# Fitting a helical minibinder to the MlrC C-terminal domain

A surface that mixes hydrocarbon with charge poses two problems at once: a binder must cover the nonpolar patches, yet leave the polar groups among them either hydrated or paired. Such a site lay on the target studied here, a Microcystin LR degradation protein MlrC C-terminal domain-containing protein from Pseudomonadota. The binder was a 64-residue miniprotein with three helices.

Target sequence: MTERMPGVDAALDQALAKDGTIVLGDASDNPGGGAPGDSTFILRRLLERGIGNACLGPLWDPIAVRIAFDAGVGAKLPLRIGGKIGPLSGDPVDATWEIKALKENMVMTGLAGTPAKLGDCALIATAGVEVVITTFRCQAFGKDVFTQLGCDPSTRKLVVVKSAQHFRASFAPLAADIIMVDAPGVVARDVTTLPYTKIKRPKWPLDELPQSSRA

Starting binder: MTKEEEDQIFKDYFEGQDAAERAFLKAESDDDGEEEINDEFFNSFPETVKLRKLLKKVLKILRK

Predicted complex (target, then binder):
């Protein structure tokens, strides 16, 4: 299994060329694999390219969540979002964000219906991109990570999820296609590029992703 | 309030976000007890208390 996942821009191009809702998977920043869940590589390109009608989440950012709660629903204010853990999280996205919704102690439907805690969460928006920011790290198990905050992913063009596999049961029924994105991140195929900071490799053996073969 | 004073408040707010983020990440990396992130935890750092005060000023300006 070699070179099958498009990079960020190629994945966005492929998604925009297709009809219907396209789900983009960010496996490299999947908290289920030990990543911080705060990377901004896909979010940044959405905004730089002016691509709206999109939702993204969960994105881990407890400081931004507290600011959103203090500001309240309807506030529009400068916020820096994500990209805070290390180089493989990218840079923070600085924009004016509207606070669309708040939920205390949000719980997402996890595997086999088990609860997955997200802590306090907010839905924030800028330029037609909606982002779910969370207090706790968790991968996107269920679409209720969006719907509990009033965001219906089935009515968006692009749905970006931080997950590798476990999102498929909930998201495949709403997706015309699923594209796994080869974005930078801690859970990457080449372990020699992982940061040495507080983001830890979760365990050995590291990956369930196959190494590239020459062909 | 003058435009210069408002600009300084926004500048302080942007710097305050950075300071609060650095303080939070340092506390996380130092193996502090894993406390739930809530109002008490958020207010446990001078940097986040300052940020919260700056945010109130920013919101007041933005309501105009």
């Amino acid at each position: 299994m070699t070179e099958r996942m498009p990079g960020v821009d190629a994945a966005l191009d492929q998604a925009l060329a297709k009809d219907g809702t396209i789900v983009l998977g960010d496996a490299s920043d999947n908290p289920g694999g030990g990543a911080p869940g705060d990377s901004t590589f896909i979010l940044r390109r959405l905004l730089e390219r002016g691509i709206g009608n999109a939702c993204l989440g969960p994105l881990w950012d407890p400081i931004a969540v507290r600011i959103a709660f203090d500001a309240g629903v309807g506030a529009k204010l400068p916020l820096r979002i994500g990209g805070k853990i290390g180089p493989l999280s990218g840079d923070p996205v600085d924009a004016t964000w509207e606070i669309k919704a708040l939920k205390e102690n949000m719980v997402m439907t996890g595997l086999a219906g088990t609860p997955a805690k997200l802590g306090d969460c907010a839905l924030i928006a800028t330029a037609g991109v909606e982002v779910v920011i969370t207090t706790f790290r968790c991968q996107a198990f269920g679409k209720d990570v969006f719907t509990q905050l009033g965001c219906d992913p089935s009515t968006r063009k692009l749905v970006v999820v931080k997950s590798a596999q476990h999102f498929r049961a909930s998201f495949a029924p709403l997706a015309a296609d699923i594209i796994m994105v080869d974005a930078p991140g801690v859970v990457a195929r080449d372990v020699t590029t992982l940061p040495y900071t507080k983001i830890k490799r979760p365990k050995w053996p590291l990956d369930e992703l196959p190494q590239s073969s020459r062909a | 309030m003058t435009k210069e004073e408002e600009d300084q408040i926004f500048k302080d707010y942007f710097e305050g976000q950075d300071a609060a983020e650095r303080a939070f990440l340092k506390a996380e990396s130092d193996d502090d007890g894993e406390e739930e992130i809530n109002d008490e935890f958020f207010n446990s750092f001078p940097e986040t208390v300052k940020l919260r005060k700056l945010l109130k000023k920013v919101l007041k300006i933005l309501r105009k």

Nothing was measured in the laboratory; all structures and binding effects were computed predictions. Each candidate carried swaps in the binder and was compared with the baseline, the best design up to that point.

## 1. p.Leu25Trp + p.Leu55Tyr

Binder Leu25, in helix 1, rested against target Trp60 and Ile85, while Leu55, in helix 3, met target Ile67 and Asp70. Making both aromatic was predicted to destabilize the complex, and the starting design remained the baseline.

Both rings kept the old partners, and Trp25 also reached target Pro36 and Arg137. Despite some other gains, binder Glu21 lost its salt bridge to target Lys84, and binder Leu51 and Leu59 lost their contacts with target Ile67 and Ala71. The added bulk may have unseated neighbouring side chains, though neither swap could be blamed alone.

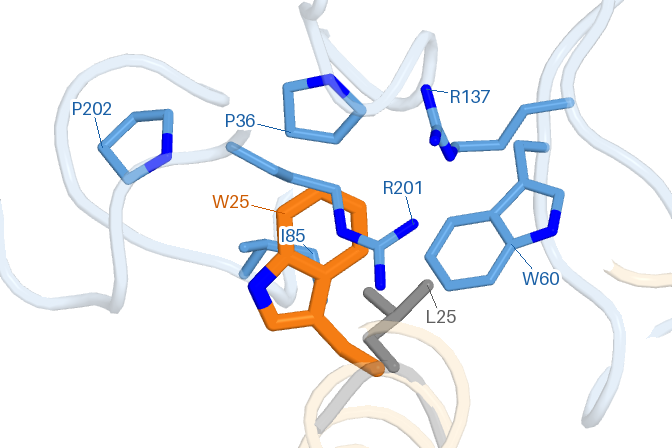
The p.Leu25Trp swap, with the old binder laid onto the new pose, shows the old side chain in gray, the new in orange, and target residues including Pro36, Trp60, Ile85 and Arg137 in blue. Each close-up shows one of several predicted models, with close polar atoms joined by dashes; the text goes by what most predictions agree on, which may be fewer bonds.

## 2. p.Phe14Met + p.Leu55Thr

Phe14, in binder helix 1, lay against target Pro78, and Leu55 against target Ile67 and Asp70. Swapping in methionine and threonine left a stronger predicted binder, which became the baseline.

Met14 leaned on target Arg80, while Thr55 only grazed target Ile67, Asp70 and Leu77. Binder Gln17 gained a hydrogen bond to the target's Pro78 backbone, and binder Arg52 met target Arg66. Slimmer side chains perhaps let the helices settle more comfortably, but their separate contributions were unresolved.

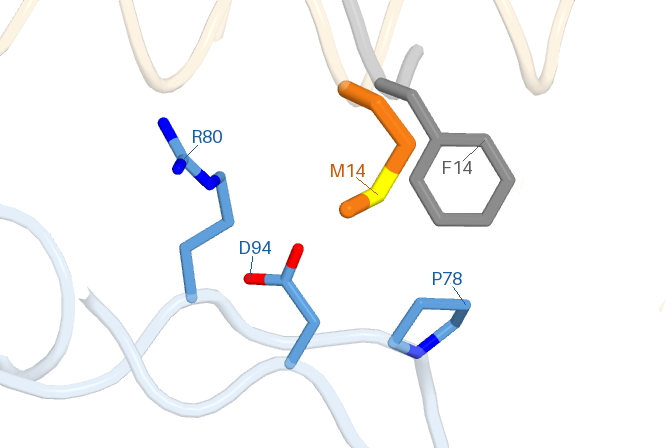
The p.Phe14Met swap is shown with target Pro78, Arg80 and Asp94.

## 3. p.Met14Ala

This swap cut Met14, which touched target Arg80, back to a methyl group. The variant showed essentially unchanged binding in the prediction, and methionine stayed.

Ala14 scarcely reached Arg80, and the hydrogen bond from binder Gln17 to target Pro78 disappeared. Apparently neither that bond nor a long side chain at position 14 was essential.

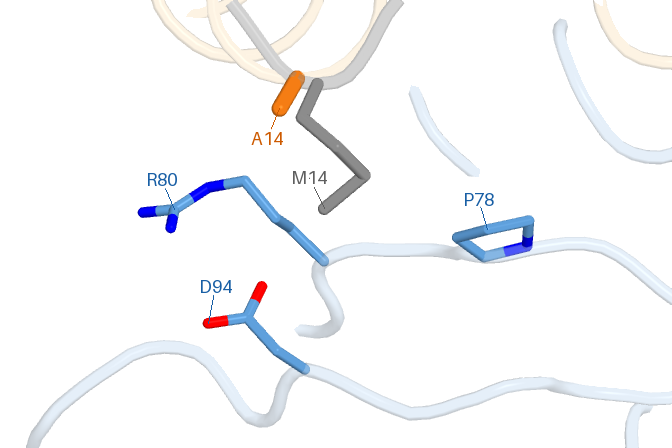
The p.Met14Ala swap appears beside target Pro78, Arg80 and Asp94.

## 4. p.Leu25Val

Binder Leu25 covered target Trp60 and Ile85. With valine swapped in, the candidate was modelled as binding much like the baseline, which was retained.

Val25 reached both partners, suggesting that a smaller branched hydrocarbon sufficed for this nonpolar patch.

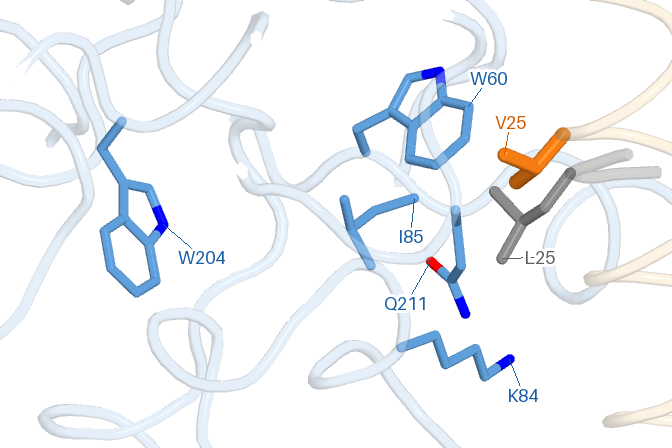
The p.Leu25Val swap is drawn with target residues including Trp60, Lys84 and Ile85.

## 5. p.Lys50Glu

Lys50, in binder helix 3, had no lasting contact with the target. Given this charge reversal, the expected binding was about the same, and the swap was dropped.

Glu50 also found no partner, so the sign of the charge probably mattered little there.

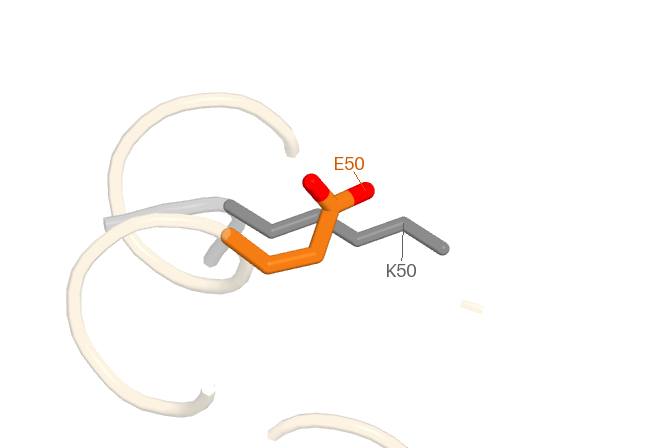
The p.Lys50Glu swap is shown with no target residue near enough to draw.

## 6. p.Tyr13Ile + p.Asp18Tyr

In binder helix 1, Tyr13 lay on target Pro78 and hydrogen-bonded to its backbone, while Asp18 touched target Arg80 and formed a salt bridge with it. The predicted outcome was a less stable complex, so the baseline stood.

Ile13 and Tyr18 still touched the same residues, but both polar interactions were gone. Isoleucine has no side-chain hydrogen-bond donor, and tyrosine normally carries no charge. Either loss could have contributed, and new contacts with target Leu79 and Asp94 evidently did not compensate.

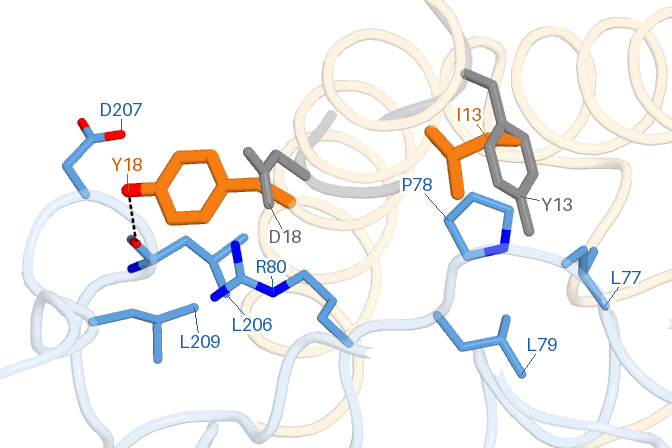
The p.Tyr13Ile + p.Asp18Tyr swaps appear with target residues including Leu77, Pro78, Leu79 and Arg80.

## 7. p.Ser29Asp + p.Asp39Glu

Ser29, in binder helix 1, had no regular partner; Asp39, in helix 2, formed a salt bridge with target Arg66. The swaps left a binder predicted to be about equally good, and neither was kept.

Asp29 remained unengaged and Glu39 preserved the bridge, which seemed to tolerate a longer tether for its carboxylate.

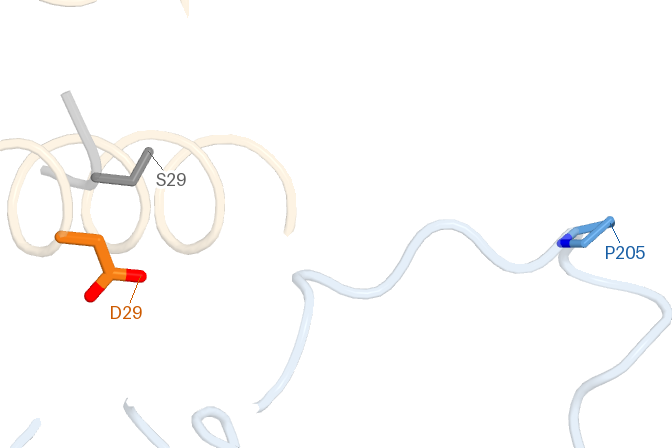
The p.Ser29Asp swap is drawn with target Pro205.

## 8. p.Glu21Ser + p.Asp31Ile

In this baseline, Glu21 of binder helix 1 touched target Lys84 without a salt bridge, and the loop residue Asp31 made no consistent contact. The variant showed better computed binding, and both swaps were carried forward.

Ser21 still touched Lys84, and Ile31 found no partner. Binder Ile37 lost contact with target Thr135, and binder Asp39 lost its bridge to target Arg66. These contacts did not explain the gain. Removing two negative charges may have helped, but neither swap was tested alone.

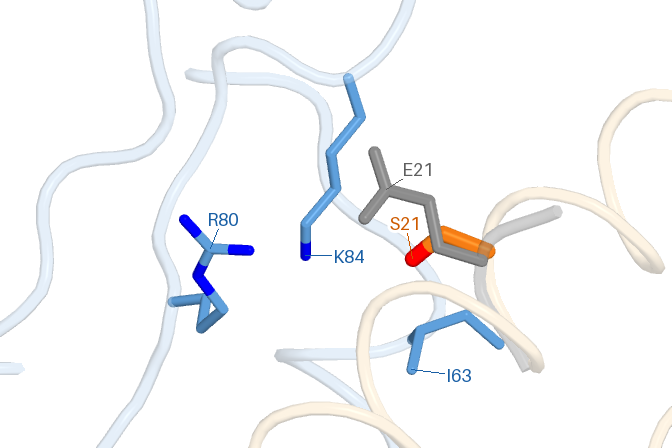
The p.Glu21Ser swap is shown with target Ile63, Arg80 and Lys84.

## 9. p.Phe10Met + p.Leu59Val

Phe10, in binder helix 1, sat against target Pro78, and Leu59, in helix 3, against target Ala71. With methionine and valine in their places, predicted binding ended up close to that of the baseline, which stayed.

Both replacements kept their partners, while contacts elsewhere shifted. The two positions appeared to accept other nonpolar shapes, at least in combination.

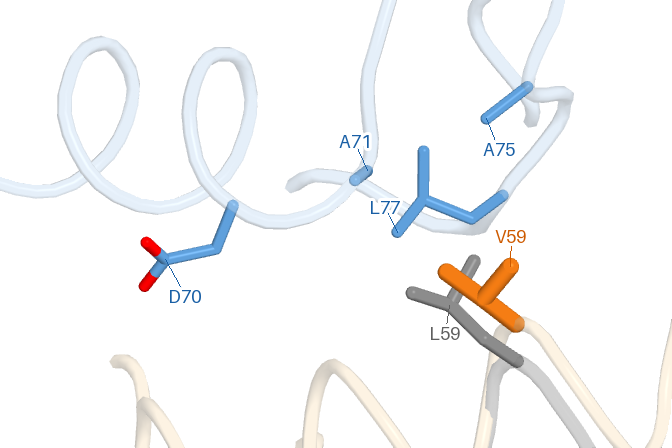
The p.Leu59Val swap appears with target Asp70, Ala71, Ala75 and Leu77.

## 10. p.Phe10Arg + p.Ala20Ile

Along binder helix 1, Phe10 met target Pro78 and Ala20 met target Ile63. Given these swaps, the expected binding was diminished, and the candidate was set aside.

Arg10 made no persistent contact, whereas Ile20 still touched Ile63. Binder Glu34 gained interactions with target Arg137, but binder Ser21, Leu25 and Ile37 parted from target Lys84, Ile85 and Phe136, respectively. A charged group may have been a poor cover for the proline ring, or isoleucine may have crowded a space suited to alanine; the pair could not distinguish these explanations.

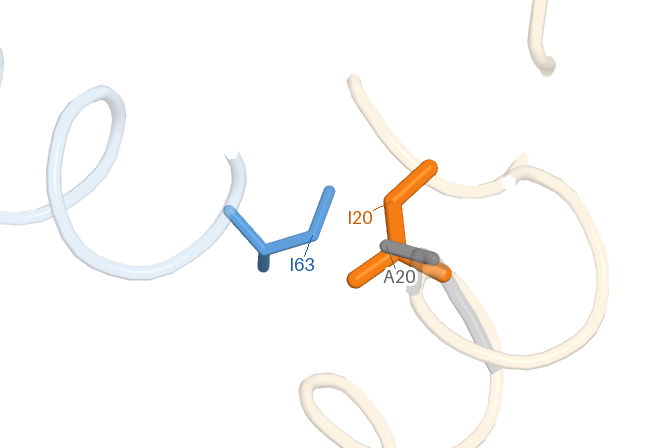
The p.Ala20Ile swap is drawn beside target Ile63.

## 11. p.Asp30Lys

Asp30, at the end of binder helix 1, had no stable target partner. Reversing its charge was predicted to leave the complex about as stable, and aspartate was retained.

Lys30 was equally unengaged, as would suit a position outside the interface.

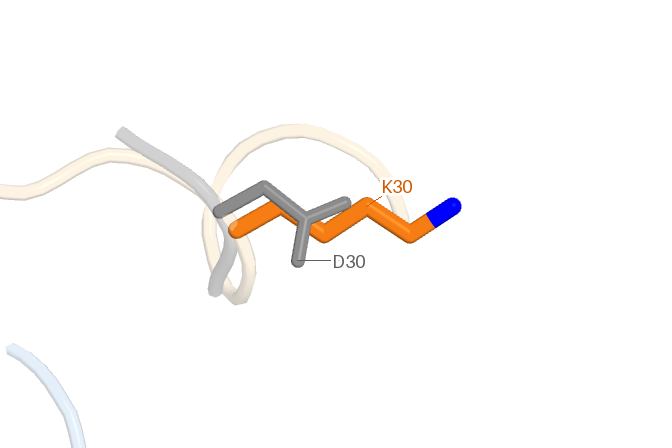
The p.Asp30Lys swap appears with no target residue within drawing range.

## 12. p.Val49Ser + p.Lys56Arg

Neither Val49 nor Lys56, both in binder helix 3, reliably touched the target. Swapping in serine and arginine left predicted affinity much as it was, and the baseline held.

The new residues also lacked partners. Binder Asp39 regained its bridge to target Arg66 but approached the like-charged target Asp120, and binder Arg52 shifted its packing from target Arg66 to Asp70. These changes may have been minor or offset one another.

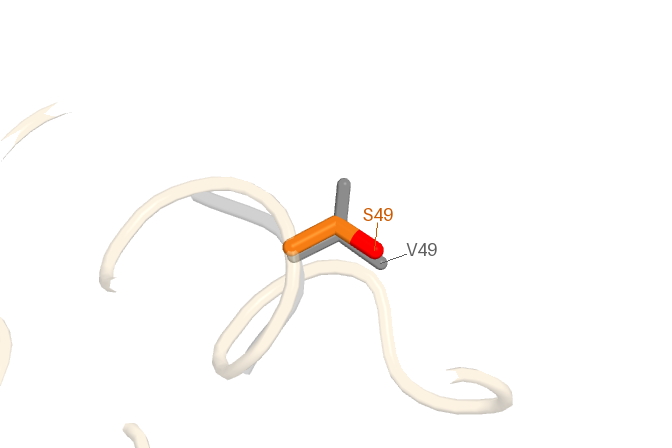
The p.Val49Ser swap is shown without target residues, none being close enough.

## 13. p.Phe45Ile

Phe45, in the loop between binder helices 2 and 3, made no sustained target contact. The isoleucine variant showed better predicted binding and became the baseline.

Ile45 had no partner either. However, binder Glu34 gained a salt bridge to target Arg137 and a hydrogen bond to its backbone, while target Arg66 regained its bridge with binder Asp39 and stopped packing against binder Arg52. The benefit was presumably indirect, perhaps arising from how the loop positioned the rest of the binder.

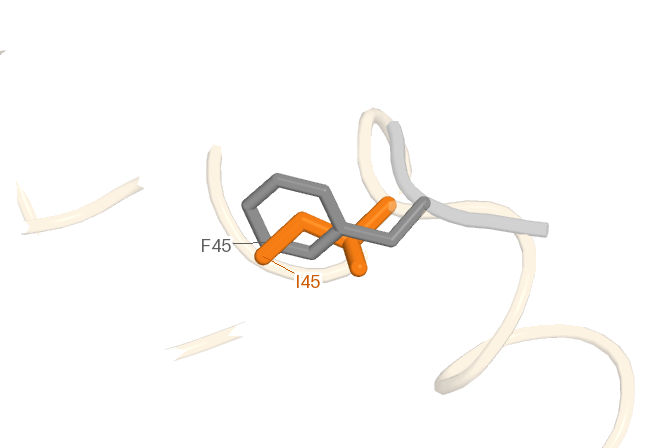
The p.Phe45Ile swap is pictured with no target residue close enough to include.

## 14. p.Gln17Asp

Gln17, in binder helix 1, nestled against target Ile67 and Arg80 and hydrogen-bonded to the target backbone at Pro78 and Arg80. With aspartate swapped in, the candidate ended up a far weaker predicted binder, and glutamine stayed.

Asp17 held none of these contacts, and the binder shifted on the target, losing packing at binder Asp18, Ser21 and Arg52. Aspartate is shorter, lacks the amide's hydrogen-bond donor and is costly to strip of water, which probably made it unfit for this position.

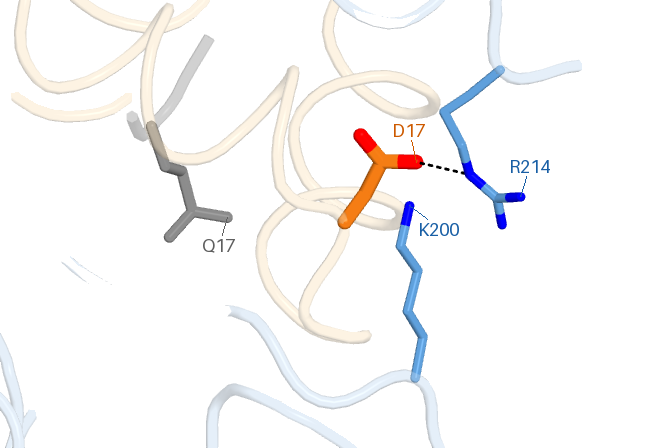
The p.Gln17Asp swap, with the old binder laid onto the new pose, is shown with target Lys200 and Arg214.

## 15. p.Glu34Gln

The binder's loop residue Glu34 touched target Phe136 and engaged target Arg137 through both a salt bridge and a hydrogen bond to its backbone. Given the neutral amide, the expected binding was essentially unaltered, and glutamate remained.

Gln34 lost the bridge but kept the hydrogen bond and lay against both residues. Binder helix 1 also gained contacts with target Pro202 and Trp204. The charge was apparently dispensable, or the added packing made up for it.

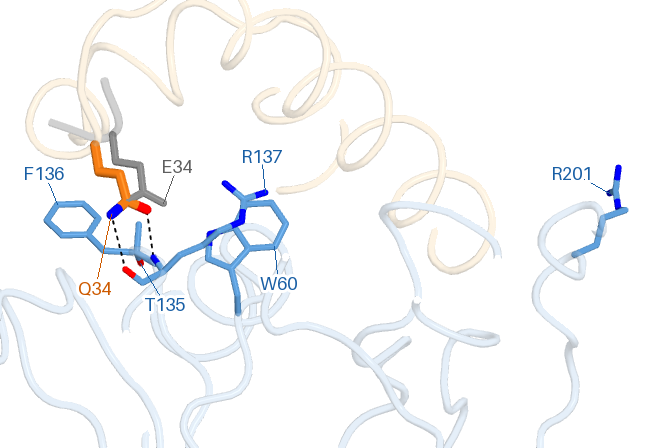
The p.Glu34Gln swap appears with target residues including Thr135, Phe136 and Arg137.

## The final design and the site's preferences

Candidate 13 was the best overall, with far better predicted binding than the start. It carried p.Phe14Met + p.Glu21Ser + p.Asp31Ile + p.Phe45Ile + p.Leu55Thr.

Final binder: MTKEEEDQIFKDYMEGQDAASRAFLKAESDIDGEEEINDEFFNSIPETVKLRKLTKKVLKILRK

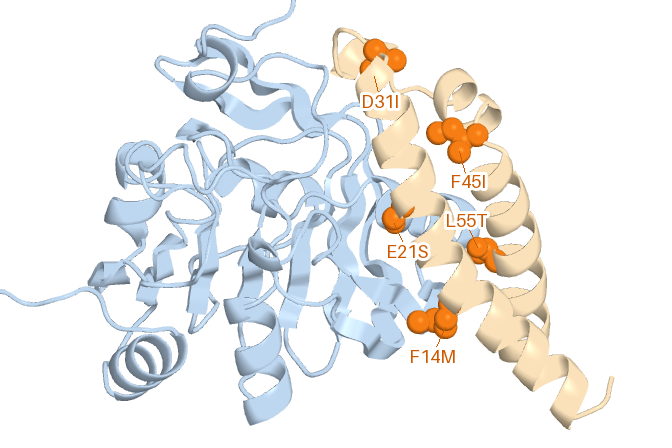
The whole final complex shows the target in pale blue, the binder in pale orange, and side chains that differ from the start as orange spheres.

The predictions favored an interface built largely on binder helix 1, most clearly on the amide of Gln17 meeting the target backbone. They also favored keeping the pairing of a hydrogen-bonding aromatic at position 13 with a carboxylate at 18, facing target Pro78 and Arg80.

Nonpolar cover came from binder Phe10 on target Pro78; from binder Ala20, Phe24, Leu25 and Phe42 over target Trp60, Pro62, Ile63 and Ile85; and from binder Leu51, Leu59 and Leu62 along target Ile67, Ala71 and Leu77. Salt bridges joined binder Glu28 and Glu34 to target Arg137, Asp39 to target Arg66, and Arg52 to target Asp70. Several of these positions were never varied, and neutral glutamine served about as well at 34.

Smaller side chains at binder positions 14, 21 and 55 were favored within paired swaps, and isoleucine at 45 was favored by itself. The predictions argued most strongly against aspartate at 17, and also against large aromatics at 25 and 55 together, or arginine at 10 combined with isoleucine at 20.